# Substitutions in a minibinder against a Parabacteroides LanC family protein

The target is a lanthionine synthetase LanC family protein from Parabacteroides.

Target sequence: MERMKTFSFEQKMVHHLILKSPLIEDLGLFHGKMGIALFFFEYGRSTGCDVYTDIAEELLDDIWALIHTELSFRFDSGLSGIGWGIEYLLQNCFISGDGNEVCEEMDRVIMQTDLCRLDDLRLDTGLEGIFYYVSARMQGAASQKNPLPFDRRYREDLHHINSFFDMDDLDAFYNRYPVSVSPFLSSALLTEETFVSASLGLKDGLSGFLLKQQIQRL

Starting minibinder: MSRDEEIKEAADEIIIEFFKEYYPDIDDKVLDKIFDGGSSSRPPNSKYWDQLEKSYDRLLRAMARESE

The predicted pose of the binder on its target:
Amino acid sequence: MERMKTFSFEQKMVHHLILKSPLIEDLGLFHGKMGIALFFFEYGRSTGCDVYTDIAEELLDDIWALIHTELSFRFDSGLSGIGWGIEYLLQNCFISGDGNEVCEEMDRVIMQTDLCRLDDLRLDTGLEGIFYYVSARMQGAASQKNPLPFDRRYREDLHHINSFFDMDDLDAFYNRYPVSVSPFLSSALLTEETFVSASLGLKDGLSGFLLKQQIQRL
Amino acid sequence: MSRDEEIKEAADEIIIEFFKEYYPDIDDKVLDKIFDGGSSSRPPNSKYWDQLEKSYDRLLRAMARESE
């Protein structure tokens, strides 16, 4: 029997994600369930298809079932990236909830980091990722009319080490560390021949490639 | 053959290849029973089995919506 149905390149990549995303163990933003969930929430909204939204919600349920405070603070695979993803979802109205309540434990763990002694400045593993997390959390709390997270001592340390951070005018800090996936998306090119071997995540993977194509279509 | 049957056959072919990636020695008769709802044919001690079945259901639902 000859098949009448053929799938576009985009559809093939989405089908690949559907099949493999429940199996991935990484919970994080760049290479795991959180980043993939962000893609499926956006894709479900863009297409109006609740199948994609259902997949995203289950990925989020898996994250909640498995997240714990001994997970690393790292942005790529750990608590700061997961928390950033939660704020992204709250601020774009994909999920509802009180950001201060949902992120209370993550805020506590992040505040245990001694900002003035942390030598790792990188996005994936260090200070740059923390700055993205802090920016997203503060914007989220402000938008919900909640008390701003992070205590005064932590904010003083932020002001000392980051020239964009100023409690008298946070606009520069928010503009430098926006609640947007665009800064994280790769320029990597995927083709019909290469996508099956690609990773699934937001950074350098299928989710990021597909999400970038969606943004460019607008 | 109807359009719905053609979509299901396309999805079945893709998911069978996917299941064989994780269970390369699985008997084709066992696979056929799984897709017909025969739970007694499931591989023992597979931590991915429920997730693979869930993946199949979602693939079918997605392909059906994409065809409409």

All structures and binding effects here are computed; none is measured.

## A62M and R65Y

Binder Ala62 grazes target Ile18, Val51 and Tyr52, while binder Arg65 contacts target Gly48 and Cys49 and forms a salt bridge with Asp50. A62M with R65Y: keep or toss?

Prediction: Toss; binding worsens. Met62 presses against alanine's neighbors plus target His15, and Tyr65 trades the salt bridge for a hydrogen bond to target Thr47's backbone. Crowding or the lost charge could be responsible.

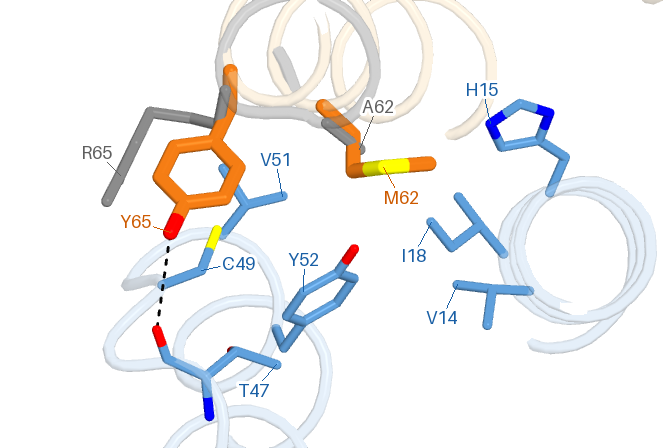
A62M and R65Y near target His15, Ile18, Cys49 and Tyr52, with old side chains gray, new ones orange and target residues blue. These views use one predicted model apiece and draw its polar contacts as dashes; only those that persist from model to model count as bonds in the text.

## R3L and R65F

Binder Arg3 has no lasting target contact, and Arg65 pairs with target Asp50. What happens to binding with R3L and R65F?

Prediction: Binding increases, making this candidate the best design so far. Phe65 rests on target Thr47 and Cys49, while Leu3 stays unengaged. The salt bridge appears dispensable, though neither substitution can be credited alone.

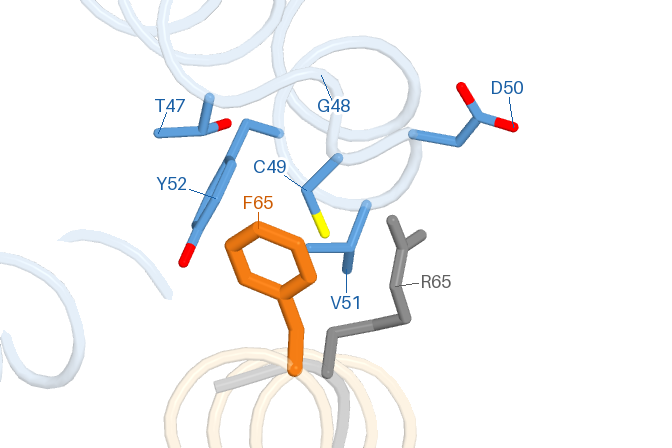
R65F beside target Thr47, Cys49 and Asp50.

## M1Q and E21W

Binder Met1 has no regular partner, and binder Glu21 forms a salt bridge with target Lys20. What affinity change is expected from M1Q and E21W?

Prediction: A decrease. Gln1 brushes target Arg3. Trp21 lies against Lys20 but cannot balance its charge, a plausible cost, and binder Tyr48 and Gln51 leave target Leu23.

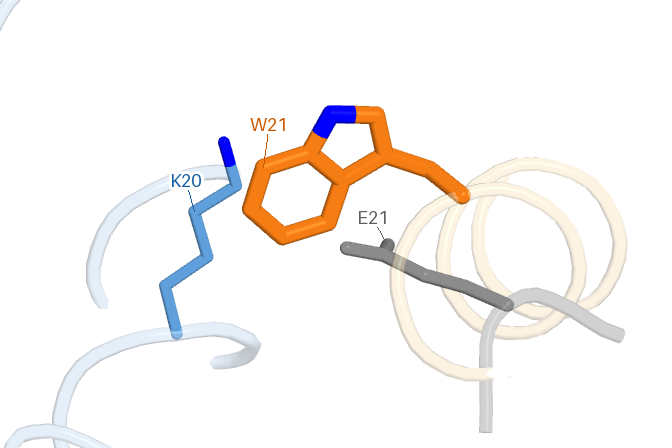
E21W beside target Lys20.

## E13W and E21K

Binder Glu13 skims target Met4, and Glu21 pairs with target Lys20. Are E13W and E21K worth keeping?

Prediction: No; binding worsens greatly. Trp13 meets target Arg3, Lys21 only grazes target Val196, and binder Tyr22 loses target Leu23. Replacing attraction to Lys20 with a like charge probably contributes.

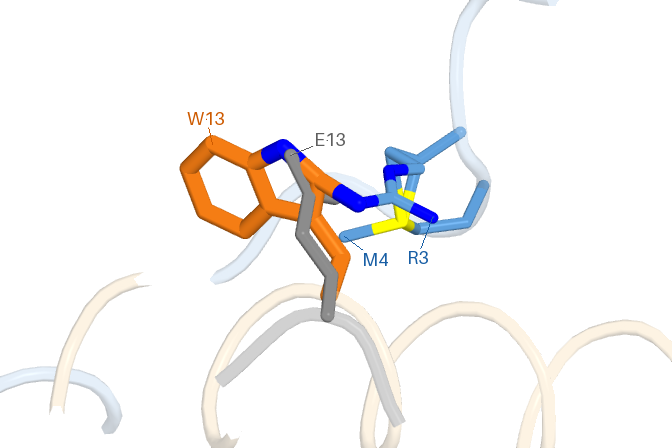
E13W near target Arg3 and Met4.

## M1D and A62M

Binder Met1 is unengaged, and Ala62 sits against target Tyr52. How does binding respond to M1D and A62M?

Prediction: It falls sharply. Asp1 finds no partner. Met62 again wedges among target His15, Ile18, Val51 and Tyr52, and binder Glu66 loses its hydrogen bond to His15. The larger side chain may displace a useful neighbor.

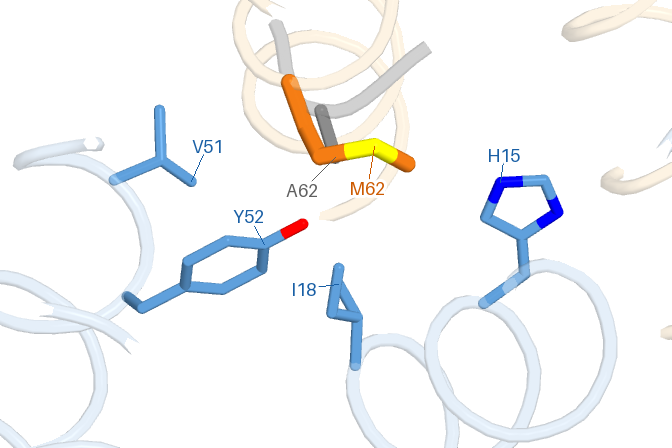
A62M among target His15, Ile18, Val51 and Tyr52.

## E13D and L59A

Binder Glu13 lightly touches target Met4, while binder Leu59 nestles against target His15 and Leu19. What should E13D and L59A do to affinity?

Prediction: Lower it substantially. Asp13 has no steady contact, and Ala59 retains only Leu19. Shortening the leucine likely leaves a gap in the hydrophobic center of the interface.

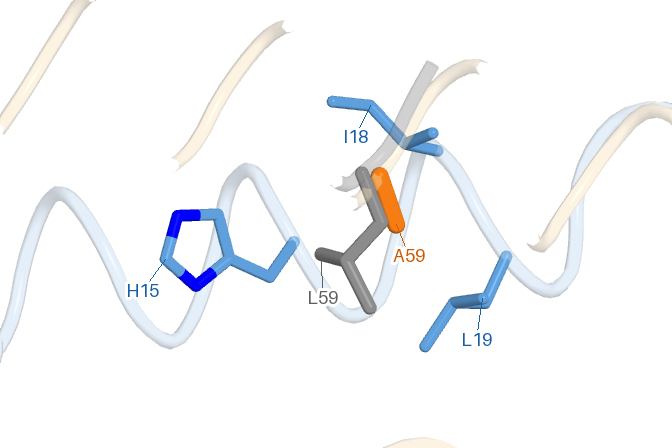
L59A facing target His15, Ile18 and Leu19.

## A64L and F65R

Binder Ala64 makes no consistent contact, and Phe65 lies on target Thr47 and Cys49. A64L with F65R: keep or toss?

Prediction: Keep; binding improves, and both enter the best design so far. The restored Arg65 touches target Cys49 and Val51 and pairs with Asp50. Binder Lys54 switches its salt bridge from target Glu58 to Asp62. Leu64 stays off the target, so any benefit from it is presumably indirect. The earlier gain may have owed more to Leu3 than to Phe65.

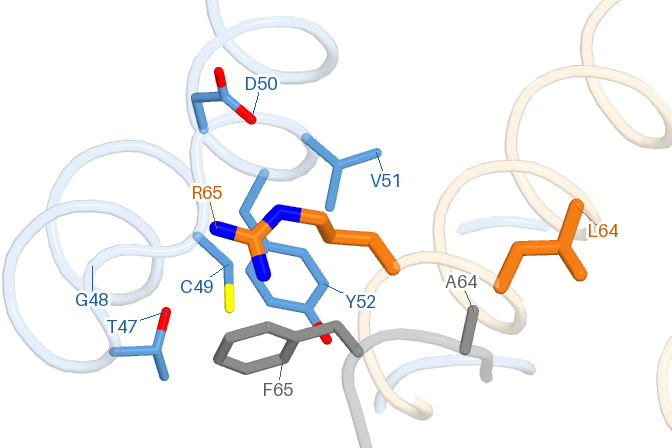
F65R and A64L near target Cys49, Asp50 and Val51.

## M63I and E66K

Binder Met63 lies against target Phe7 and His15, and binder Glu66 hydrogen-bonds to target His15 and Tyr52. What happens to binding if M63I and E66K are introduced?

Prediction: It drops steeply. Ile63 keeps both partners, but Lys66 only skims target Gln11 and Tyr43. Lysine cannot accept hydrogen bonds as glutamate does, making E66K the likelier cause.

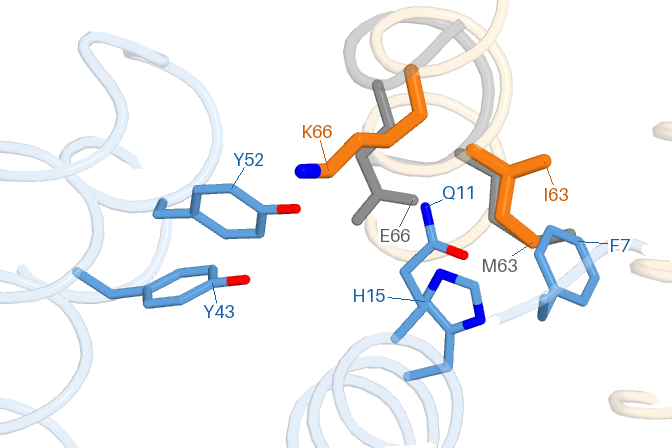
E66K and M63I near target Phe7, His15 and Tyr52.

## Q51W and K54R

Binder Gln51 touches target Pro22 and Leu23, while binder Lys54 contacts target Pro22 and pairs with Asp62. What is the expected affinity change for Q51W with K54R?

Prediction: A large decrease. Trp51 additionally reaches target Leu19, and Arg54 turns to target Glu58. Binder Ser55 loses its hydrogen bond to Leu19's backbone, and binder Phe18 leaves Leu23, suggesting that the added bulk disturbs the fit.

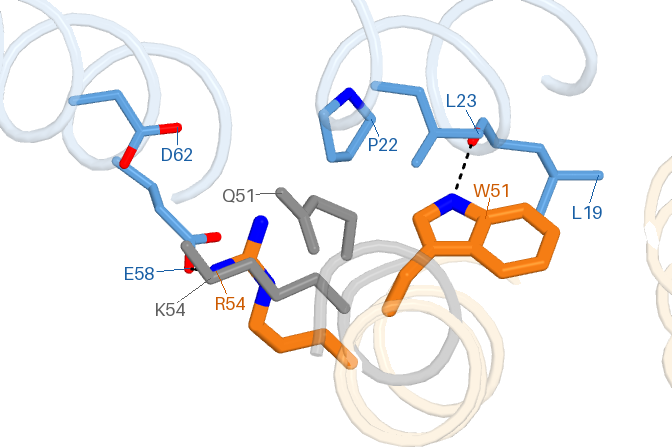
Q51W and K54R near target Leu19, Pro22, Glu58 and Asp62.

## R58H and L59G

Binder Arg58 lies along target Ile55 and pairs with target Glu58; Leu59 contacts target His15. Should R58H and L59G stay?

Prediction: No; binding is much worse. The candidate has no reliably modelled placement, so its contacts are unknown. Histidine is shorter and mostly uncharged, while glycine removes packing and tends to destabilize helices; either could matter.

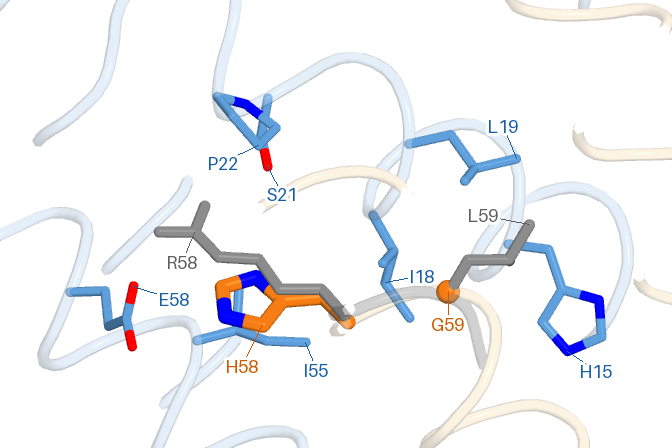
R58H and L59G near target His15, Ile55 and Glu58.

## Y22E and R61L

Binder Tyr22 covers target Leu23, and binder Arg61 forms salt bridges with target Asp54 and Glu58. Where do Y22E and R61L take binding?

Prediction: Down. Glu22 pairs with target Lys20 and Leu61 touches target Val51, but binder Tyr48 slips off Leu23. The new contacts apparently cannot replace the aromatic cover and arginine's charge.

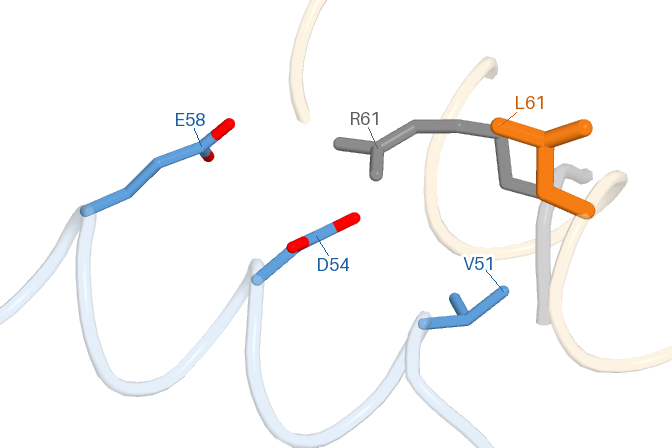
R61L near target Val51, Asp54 and Glu58.

## F19Y, S67Q and E68R

Binder Phe19, Ser67 and Glu68 all lack stable target contacts. What affinity change is expected from F19Y, S67Q and E68R?

Prediction: An increase, and all three join the best design so far. Gln67 reaches target Met4, Lys5 and Phe7, hydrogen-bonding to Lys5's backbone. Binder Leu3 and Glu6 also engage Met4, although Arg65 loses target Asp50. Tyr19 and Arg68 remain unengaged, so glutamine's longer reach toward the target's N-terminal loop is a plausible, unisolated explanation.

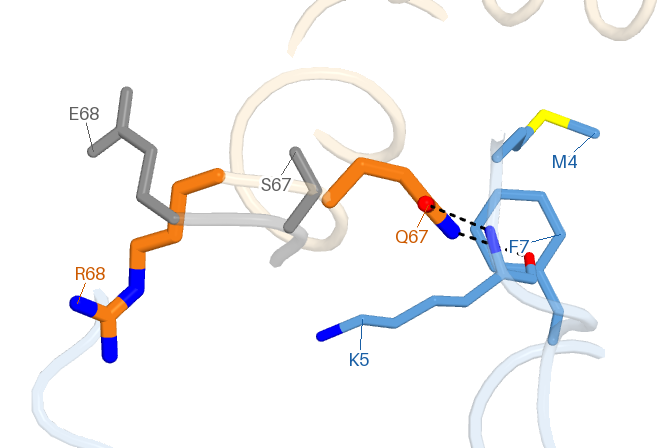
S67Q and E68R near target Met4, Lys5 and Phe7.

## E6M, A62E and R65Y

Binder Glu6 hydrogen-bonds to target Met4's backbone, Ala62 grazes target Ile18, Val51, Tyr52 and Ile55, and Arg65 touches target Cys49 and Val51. E6M, A62E and R65Y: keep or toss?

Prediction: Toss; binding worsens markedly. No trustworthy binding arrangement emerges. Methionine cannot make glutamate's hydrogen bond, and Glu62 would put charge in a tight, mostly nonpolar spot, but the cause remains uncertain.

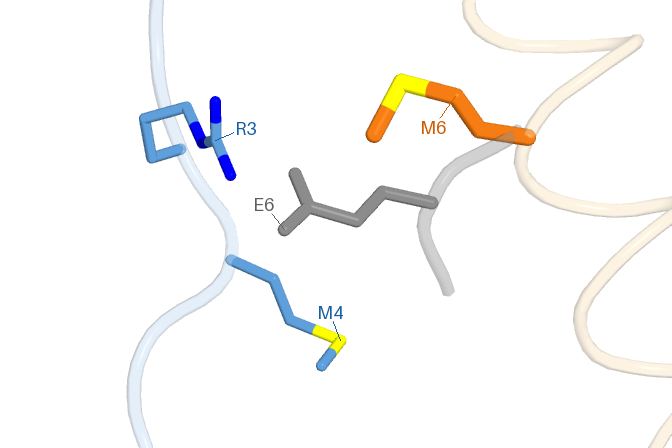
E6M near target Arg3 and Met4, with the variant overlaid on the earlier design's pose.

## Q51M and R65Y

Binder Gln51 rests on target Pro22 and Leu23, and Arg65 on target Cys49 and Val51. What happens to binding with Q51M and R65Y?

Prediction: Binding decreases. Met51 preserves both contacts, while Tyr65 gives up Val51 and hydrogen-bonds to target Thr47's backbone. Binder Lys54 loses target Pro22 and Asp62. Tyrosine may suit this edge poorly, though it never appears as a lone substitution.

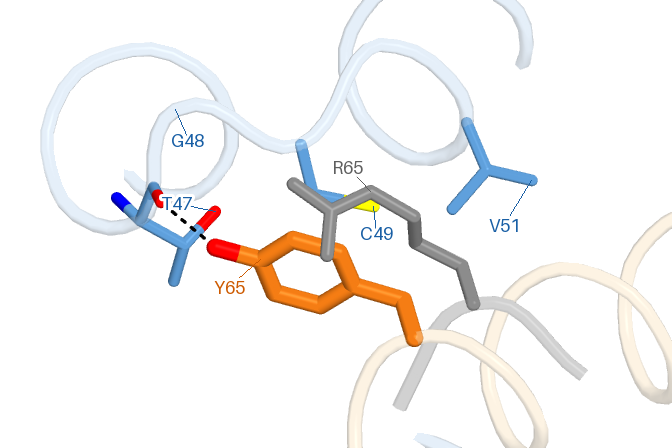
R65Y near target Thr47, Cys49 and Val51.

## E6K and Y22E

Binder Glu6 holds target Met4's backbone, and Tyr22 covers target Leu23. How should affinity change with E6K and Y22E?

Prediction: It declines. Lys6 bonds to target Glu2's backbone instead. Glu22 pairs with target Lys20 and still touches Leu23, but binder Tyr48 and Gln51 again lose contacts around Pro22 and Leu23. Tyrosine's ring may help organize that patch.

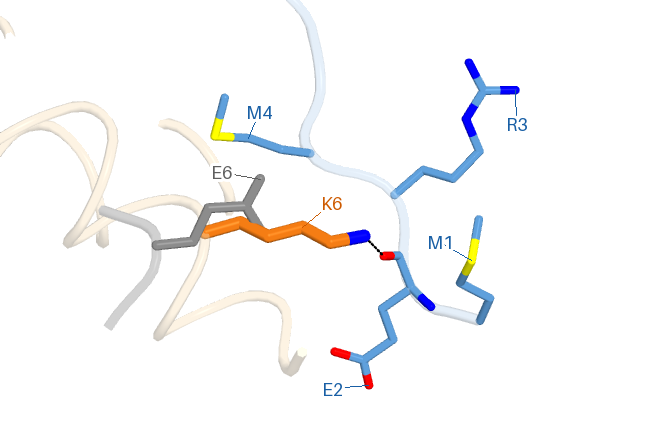
E6K near target Glu2, Arg3 and Met4.

## I14E and R58F

Binder Ile14 touches target Leu19, while Arg58 lies on target Ile55 and pairs with target Glu58 and Asp62. Do I14E and R58F earn a place?

Prediction: No; binding weakens. Glu14 still meets Leu19, and Phe58 lies against target Asp54, Ile55 and Glu58. The chemistry seems mismatched at both sites: a charge against leucine, and a nonpolar ring against acids.

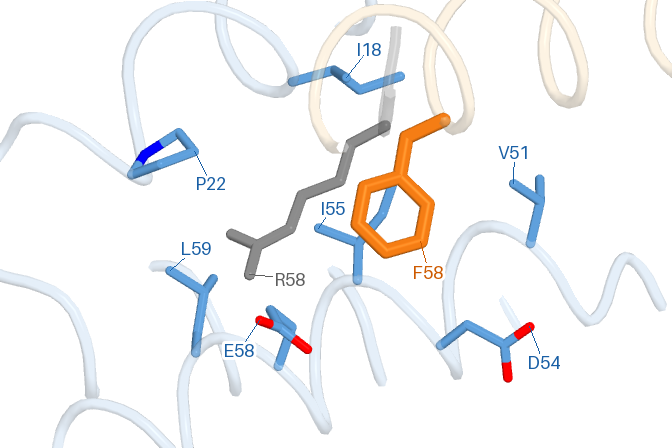
R58F near target Asp54, Ile55 and Glu58.

## What does this target want from a binder?

The best design overall carries R3L, F19Y, A64L, S67Q and E68R, with position 65 back at arginine. It is predicted to bind far better than the start, with a confidently modelled interface.

Final sequence: MSLDEEIKEAADEIIIEFYKEYYPDIDDKVLDKIFDGGSSSRPPNSKYWDQLEKSYDRLLRAMLREQR

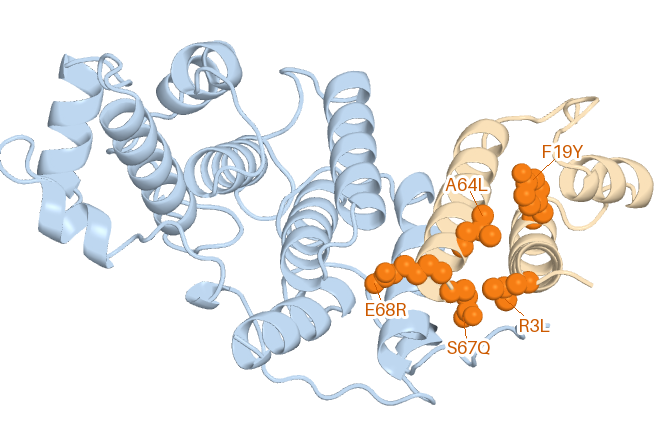
The final complex, with the target pale blue, the binder pale orange and side chains that differ from the start as orange spheres.

Because substitutions come in groups, preferences at single positions are inferences. The predictions favor hydrophobic cover from binder Ile14, Phe18, Tyr22 and Tyr48 over target Leu19 and Leu23, and from binder Leu59 and Met63 around target His15 and Phe7. Binder Gln51 and Ser55 fit beside target Pro22 and Leu19.

Around this center they favor complementary charges: binder Glu21 for target Lys20, and binder Lys54, Arg58 and Arg61 for the acidic patch at target Glu58 and Asp62. Binder Glu66 supplies hydrogen bonds to target His15 and Tyr52, while binder Glu6 and Gln67 hold the backbone of the target's N-terminal loop.

In the binder, the predictions argue against enlarging Ala62, shrinking Leu59, reversing the charge at 21 or 66, and placing glutamate at 22, tryptophan at 51 or tyrosine at 65. They favor preserving the existing fit over adding contacts that displace a neighbor.